The binder covered a largely helical face of a bacterial HxlR-family transcriptional regulator, along with the neighboring strands and loops. This surface mixed exposed arginines with small hydrophobic patches.

Target sequence: MKTFLHEGICPIRDILSRLGDKWSLLVLTTLYSNGTMRFNDIQRSLGDISQRMLTVTLRSLEADGLVHREVYPEVPPRVEYRLTDSGGI

Starting nanobody (VHH): QVQLQESGGGLVQPGGSLRLSCAASGSLSSFIAMGWYRQDPGKGRELVALIIDDDFTRYAGSVKGRFTISRDNAKNTVYLEMSSLKPEDTAVYYCNADKIDRSGEEDAFWGQGTQVTVSS

Predicted complex (target, then binder):
């Protein structure tokens, strides 16, 4: 009983809760399968996700360290998304 | 084209506070997302704080509870209130704003950066 409550199941539960989010899981698996992608390519791959929801999802995963967002200084700027080492596991 | 200008950086002692500002030359309401990134020498830019619309915020775990992002659409300005600053927060801080056009192409806009140094 104490060991179960003390072992920090909450950190694992937090990870599983985030990965249990439908869109978070789908974004991560899409990037795993396809490698680096642009916003529009991810949106098409997922189907009925709104631009707002995909933005929220991608940027939340970036904040969590699971997705890397790269901005290339072009005209217009090119933005790409890929898994970090942590997100690829 | 939209231009972003950061200000408010400087040298501060550990435990101190700073407020960064990012003034936009165009309307902020046209952007889907705005945020602050920071960069250590030899590393890439890392997200620090994000705001989408007026109501969704996210923070990097290392700054959660110490930093607050906000926006003022009337002033076309995004703020980062930083408190309880640590030497590890030393970096160049960049303002970022994103648009997504009708074709689904993402445009990202960056400021020039403002140096924050936390040191005795």
């Amino acid at each position: 009983m104490k060991t179960f409550l003390h072992e920090g199941i909450c950190p694992i539960r937090d990870i599983l809760s985030r990965l249990g989010d439908k869109w978070s899981l789908l974004v991560l698996t899409t990037l795993y399968s396809n490698g680096t992608m642009r916003f529009n390519d991810i949106q098409r791959s997922l189907g009925d996700i709104s631009q707002r929801m995909l933005t929220v999802t991608l940027r939340s995963l970036e904040a969590d360290g699971l997705v890397h967002r790269e901005v290339y200084p072009e005209v217009p700027p090119r933005v790409e998304y890929r898994l970090t080492d942590s997100g690829g596991i | 084209q939209v231009q972003l200008q950061e200000s408010g950086g400087g040298l501060v002692q550990p435990g101190g506070s700073l407020r960064l500002s990012c003034a936009a030359s165009g309307s902020l309401s046209s952007f889907i997302a705005m945020g602050w990134y920071r960069q250590d020498p030899g590393k890439g830019r890392e997200l620090v704080a994000l705001i989408i619309d007026d109501d969704f915020t996210r923070y990097a775990g290392s700054v959660k509870g110490r930093f607050t992002i906000s926006r003022d659409n009337a002033k076309n300005t995004v703020y980062l209130e930083m408190s309880s600053l640590k030497p590890e927060d030393t970096a160049v801080y960049y303002c970022n704003a994103d648009k997504i056009d009708r074709s689904g192409e993402e445009d990202a806009f960056w400021g020039q950066g403002t140096q924050v140094t936390v040191s005795s």

None of these binders was made or assayed; all structures and outcomes were computed. Numbering ran sequentially along each chain, without an antibody scheme. Each variant was built on and compared with the reference, the best design so far, initially the starting nanobody.

## Variant 1

I'd call Ala33Asp with Ile100Tyr a predicted loser for binding. Ala33 had grazed target Thr55 and Arg59, while Ile100 had packed against target Phe39 and Gln51. No reliable pose emerged, so neither substitution could be singled out.

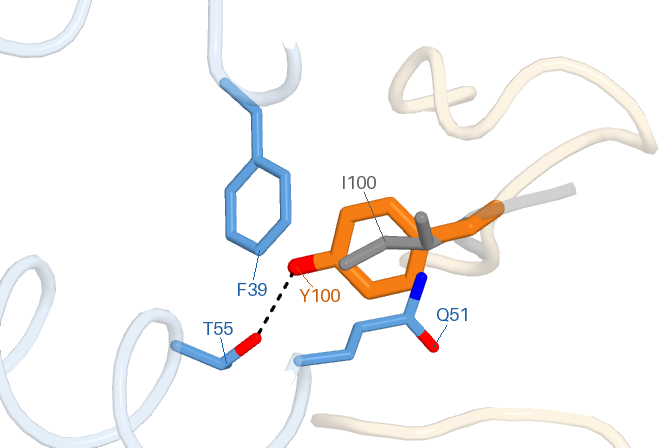
Ile100Tyr near target Phe39, Gln51 and Thr55, with the old side chain gray, the new one orange and target residues blue. Only one of the repeated predictions is pictured each time, with dashes for its possible hydrogen bonds; only those that persist from model to model count as bonds in the text.

## Variant 2

Edited by Asp55Ile and Ile100Ser, the binder was predicted to bind far less strongly. Its placement was uncertain, but isoleucine could not keep Asp55's salt bridge to target Arg52, and serine offered target Phe39 little hydrophobic surface. Either loss may have mattered.

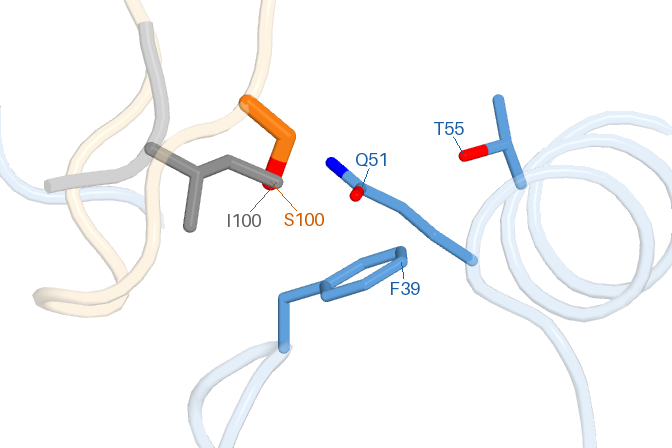
Ile100Ser near target Phe39, Gln51 and Thr55.

## Variant 3

When the binder carried Asp98Glu and Asp107Leu, its predicted affinity fell. Glu98 kept the salt bridges to target Arg59 and Arg69, and Leu107 packed against target Pro76, previously only grazed. Binder Tyr37 lost its packing against target Glu62, perhaps because the longer acid shifted the fit.

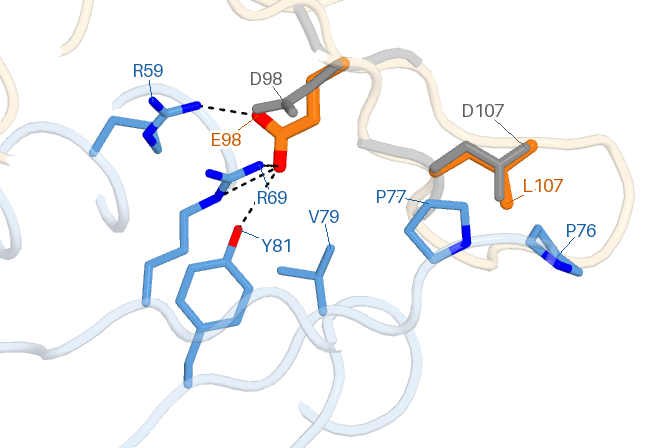
Asp98Glu and Asp107Leu near target Arg59, Arg69, Pro76 and Pro77.

## Variant 4

I'd call Asp98Leu with Asp101Asn a heavy loser for predicted binding. In CDR3, Asp101 had made no lasting contact, whereas Asp98 had paired with target Arg59 and Arg69. Removing that charge seemed the likelier cause, though there was no trustworthy pose to inspect.

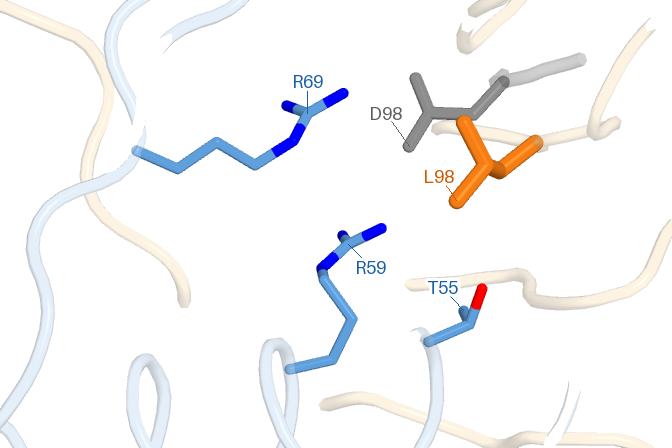
Asp98Leu near target Thr55, Arg59 and Arg69.

## Variant 5

With Phe56Ala and Gly104Lys, the binder was expected to bind less strongly. The complex could not be modelled confidently. Alanine removed a ring that had rested on target Val56, and lysine added bulk and charge where glycine had skimmed target Phe39, Asn40 and Gln51.

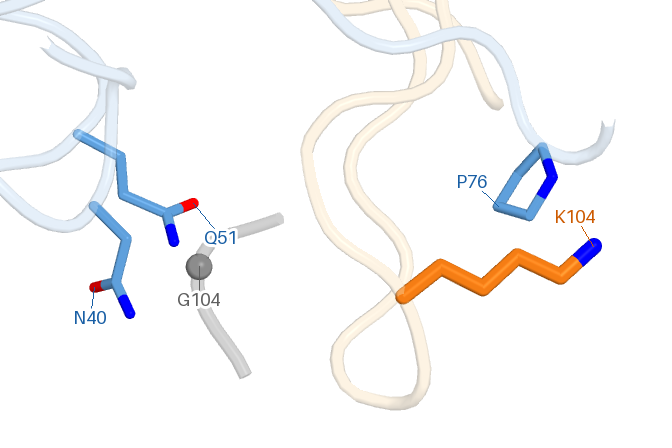
Gly104Lys laid onto the earlier design's pose, near target Asn40, Gln51 and Pro76.

## Variant 6

When the binder carried Ile100Tyr and Ala108Val, its predicted affinity rose, and this became the reference. Tyr100 kept the packing against target Phe39 and Gln51 and added a hydrogen bond to target Thr55. Val108 reached target Pro77 as well as Val71, although binder Trp110 lost its contact with the latter. In hindsight, Asp33 looked the likelier liability in variant 1.

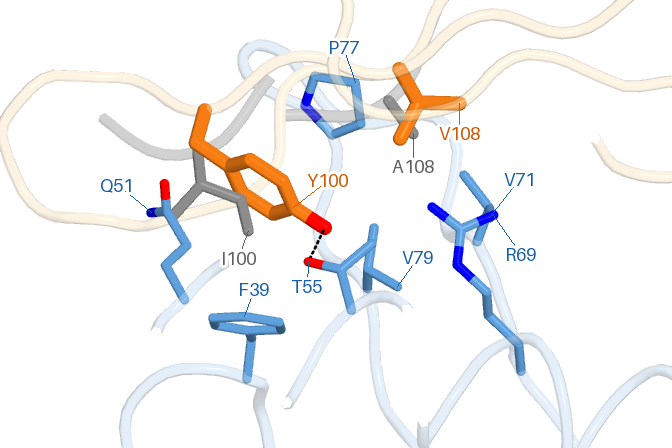
Ile100Tyr and Ala108Val near target Phe39, Gln51, Thr55, Val71 and Pro77.

## Variant 7

I'd count Tyr59Trp with Asp107Trp as a predicted loss. Binder position 59 still only brushed target Ala63, while Trp107 gained packing against target Pro76 and Pro77. The contacts did not explain the decline.

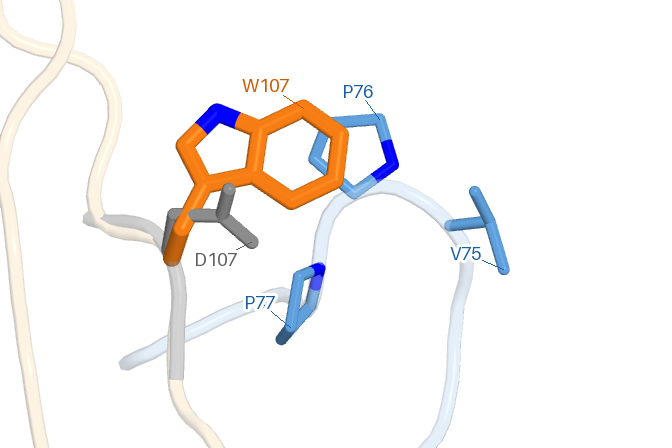
Asp107Trp near target Val75, Pro76 and Pro77.

## Variant 8

Edited by Ile52Leu and Tyr100Ala, the binder was predicted to bind less strongly. Leu52 kept target Val56 but lost Thr55, and Ala100 kept target Gln51 but lost Phe39 and the hydrogen bond to Thr55. Binder Phe56 also left target Val56, suggesting looser packing in both CDR2 and CDR3.

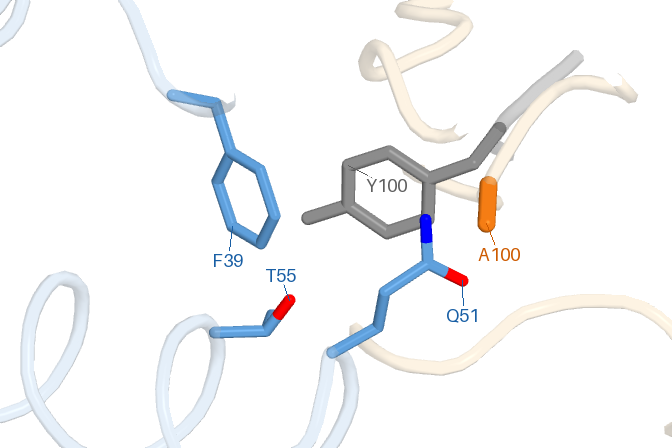
Tyr100Ala near target Phe39, Gln51 and Thr55.

## Variant 9

With Tyr59Trp and Val108Ile in place, computed affinity fell. Ile108 stayed on target Val71 but traded Pro77 for Val79, and Trp59 again hardly reached the target. That tryptophan was shared with variant 7, making it a suspect, though an unproven one.

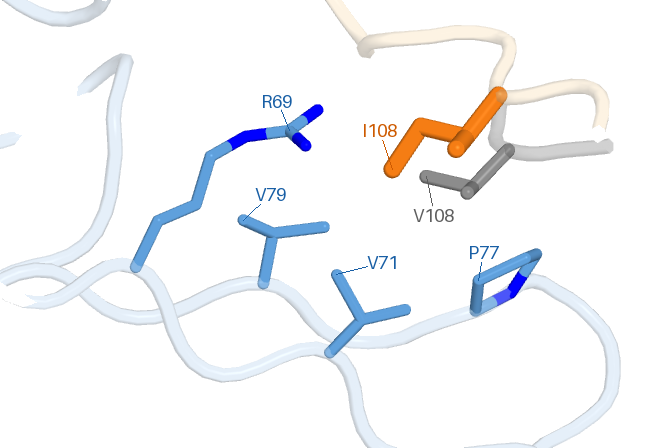
Val108Ile near target Val71, Pro77 and Val79.

## Variant 10

I'd call Ile32Gln with Asp98Glu a loser for modelled binding. Position 32 in CDR1 exchanged a glancing contact with target Thr55 for one with Gln51, and Glu98 retained the bridges to target Arg59 and Arg69. These similar contacts left the result unexplained.

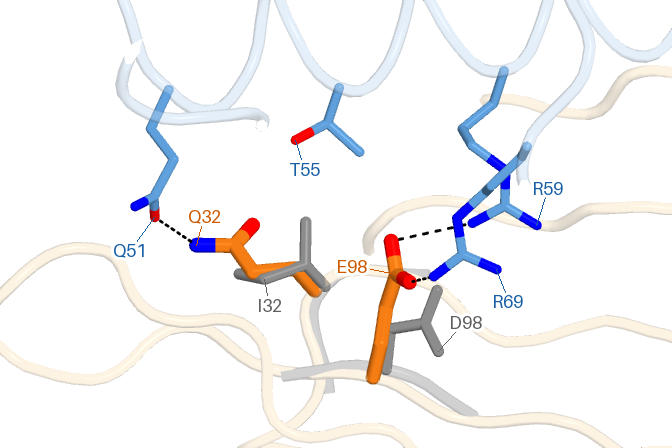
Ile32Gln and Asp98Glu near target Gln51, Thr55, Arg59 and Arg69.

## Variant 11

Given Asn96Arg and Glu106Gln, the binder was predicted to bind far less strongly, and no dependable pose was found. Glu106 had formed a salt bridge with target Arg69 and a hydrogen bond with target Tyr81. Neutralizing it while adding an arginine near target Arg59 and Arg69 plausibly upset the charge match.

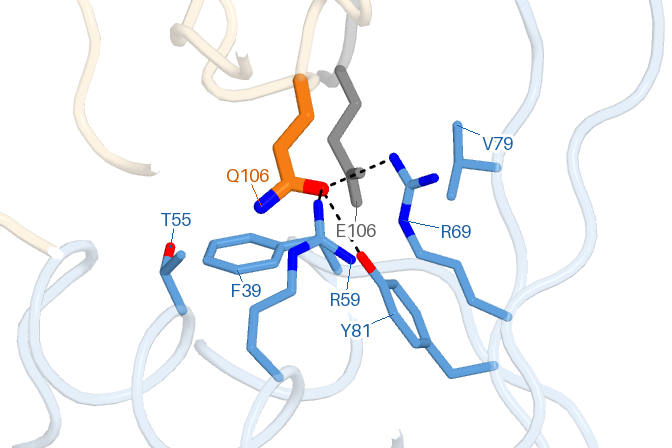
Glu106Gln near target Phe39, Arg69, Val79 and Tyr81.

## Variant 12

When the binder carried Asp53Gln and Glu105Asn, its predicted affinity held about steady, and the reference was kept. Both acids gave up salt bridges, but Gln53 hydrogen-bonded to target Arg52 and Asn105 packed against target Arg38. These two charges appeared replaceable, at least together.

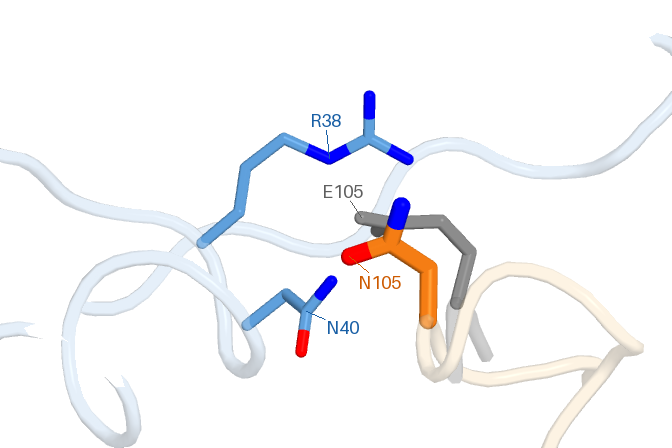
Glu105Asn near target Arg38 and Asn40.

## Variant 13

I'd call Tyr59Asp with Arg102Ser a predicted winner, and it became the reference. Neither position engaged the target appreciably before or after. Nearby, binder Arg58 traded packing against target Ser60 for a salt bridge to target Asp64. Binder Ala60 settled against target Ala63, whose backbone hydrogen-bonded to that of binder Gly61. The benefit may have come from this local adjustment or from a more negative binder facing a basic surface.

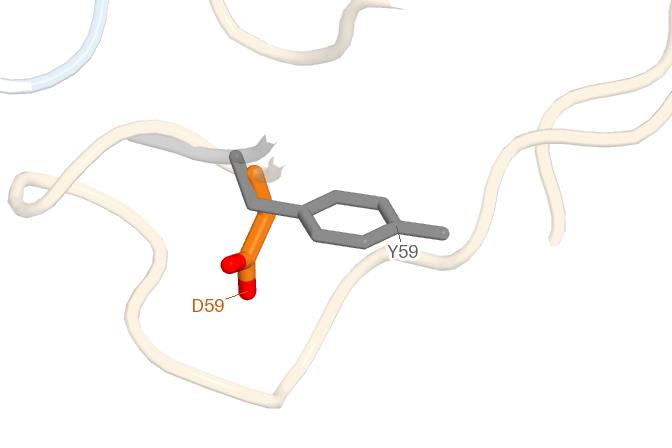
Tyr59Asp, with no target residue close enough to be drawn.

## Variant 14

Edited by Asp55Ala and Gly104Tyr, the binder was expected to bind far less strongly. Ala55 lost the salt bridge to target Arg52, while Tyr104 found new packing against target Pro76. As in variant 2, a large drop accompanied the removal of Asp55, suggesting that this acid mattered.

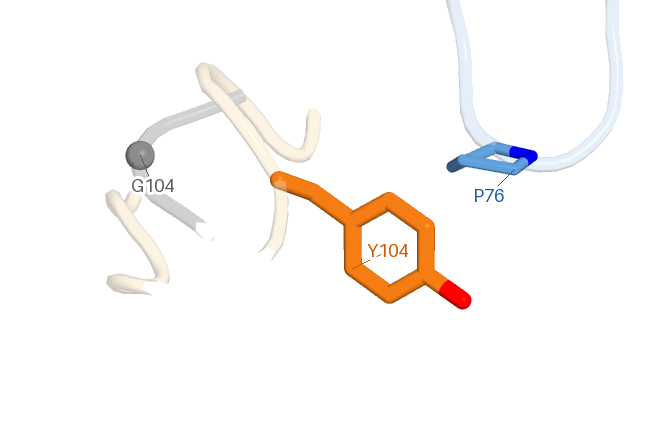
Gly104Tyr near target Pro76, with the old binder laid onto the new pose.

## Variant 15

With Tyr100Val and Asp107Asn in place, predicted affinity fell. Val100 still lay against target Phe39 and Gln51 but lacked the hydroxyl to bond with target Thr55. Asn107 gave up only a faint contact with target Pro77, so losing the tyrosine seemed the likelier cause.

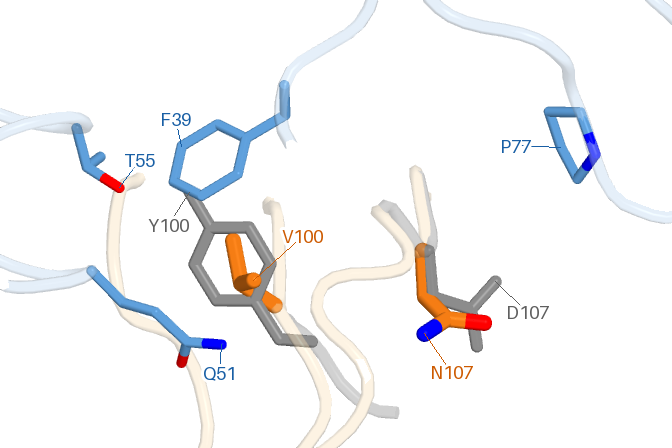
Tyr100Val and Asp107Asn near target Phe39, Gln51, Thr55 and Pro77.

## Variant 16

I'd count Asp98Glu with Tyr100Ile as a loss for computed binding. Restoring isoleucine preserved the packing but removed the hydrogen bond to target Thr55. Glu98 kept its salt bridges, yet once more appeared in a poorer variant, hinting that the acid's length mattered.

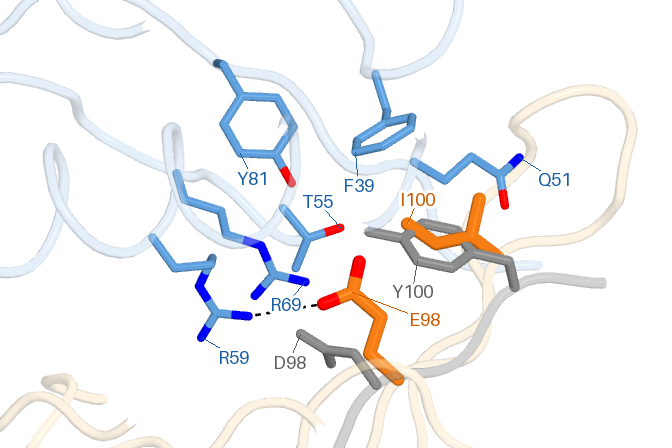
Asp98Glu and Tyr100Ile near target Phe39, Gln51, Thr55, Arg59 and Arg69.

## Variant 17

Given Leu50Gln and Ser103Ala, the binder was predicted to bind far less strongly. Gln50 added a hydrogen bond to target Arg59, where leucine had only packed, and the Ala103 backbone bonded to target Asn40. However, binder Tyr37 lost its bond to target Arg59, and binder Ala60 and Gly61 released target Ala63. A polar residue at 50 may have disturbed this patch.

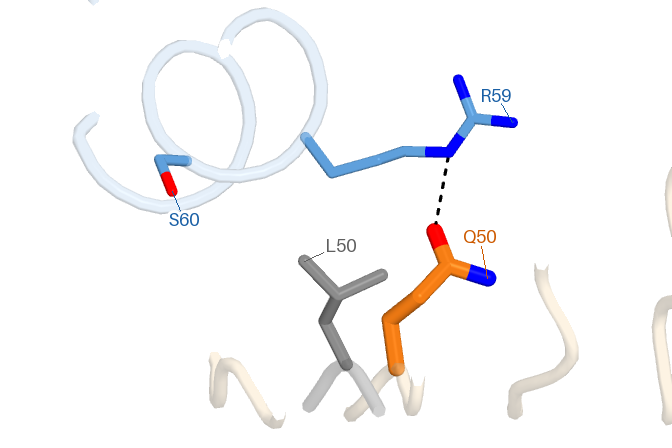
Leu50Gln near target Arg59 and Ser60.

## Variant 18

When the binder carried Asp53Glu and Tyr100Ser, its modelled affinity fell. Glu53 maintained the salt bridge to target Arg52. Ser100 hydrogen-bonded to target Gln51 but lost Phe39 and Thr55, suggesting that a hydroxyl without the ring's reach was insufficient.

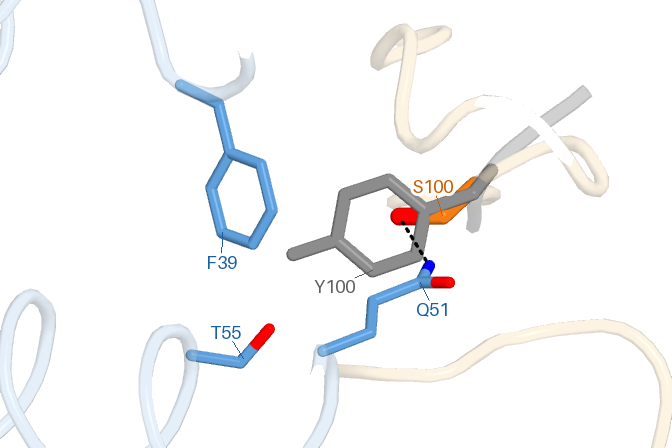
Tyr100Ser near target Phe39, Gln51 and Thr55.

## Variant 19

I'd call Ser29Gly with Leu50Phe a winner for predicted binding, and it became the reference. Phe50 extended leucine's packing from target Arg59 to Ser60 and Ala63, although binder Tyr37 lost its bond to target Arg59, and binder Ile32 and Ile52 left target Thr55. Position 29 made no stable contact either way, so the broader ring probably helped, though an effect of glycine on CDR1 could not be excluded.

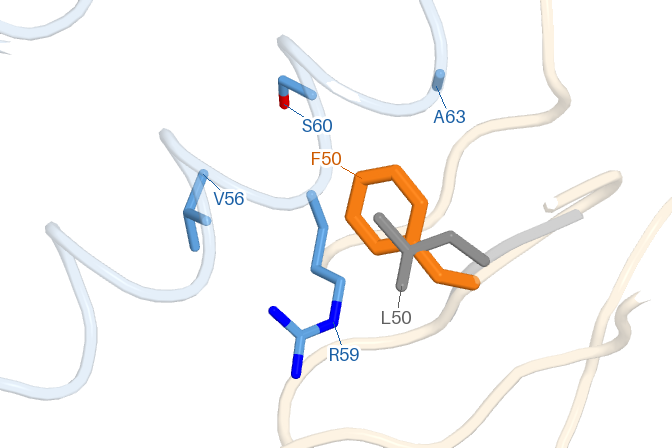
Leu50Phe near target Val56, Arg59, Ser60 and Ala63.

## What the predictions favored

Variant 19 was the best overall, with a confidently modelled interface and far better predicted binding than the start. It carried Ser29Gly, Leu50Phe, Tyr59Asp, Ile100Tyr, Arg102Ser and Ala108Val.

Final sequence: QVQLQESGGGLVQPGGSLRLSCAASGSLGSFIAMGWYRQDPGKGRELVAFIIDDDFTRDAGSVKGRFTISRDNAKNTVYLEMSSLKPEDTAVYYCNADKYDSSGEEDVFWGQGTQVTVSS

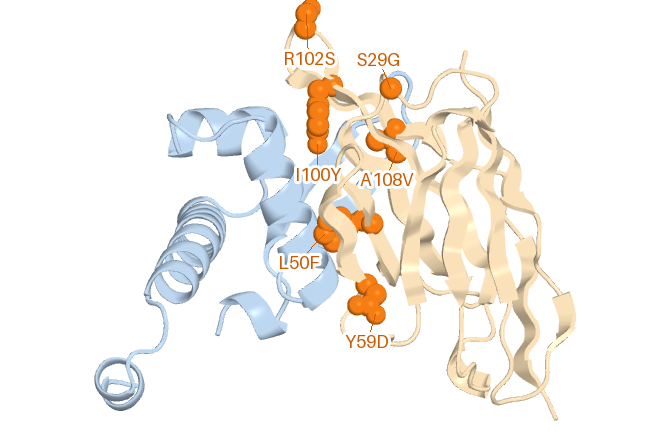
The final complex, with the target pale blue, the binder pale orange and side chains that differ from the start as orange spheres.

Because substitutions came in pairs, individual preferences remained inferences. The predictions favored binder acids facing the target's arginines: Asp55 at Arg52, the short Asp98 at Arg59 and Arg69, and Glu106 at Arg69. Binder positions 53 and 105 tolerated neutral amides.

They also favored well-fitted packing: Tyr100 against target Phe39 and Gln51 with a hydrogen bond to Thr55, Phe50 across target Arg59, Ser60 and Ala63, and Val108 on target Val71. Binder Tyr37, Leu47, Arg58, Ala60 and Gly61 held the target helix around Glu62 to Asp64, and Asp59 with Ser102 was preferred despite little direct contact.

The changes to avoid, by these predictions, were removing the acids at 55, 98 or 106, lengthening Asp98, shrinking Tyr100, making position 50 polar, and adding positive charge beside the target's arginines. Extra bulk at 104 or 107 appeared only in variants predicted to bind more weakly, even when it reached the target's prolines.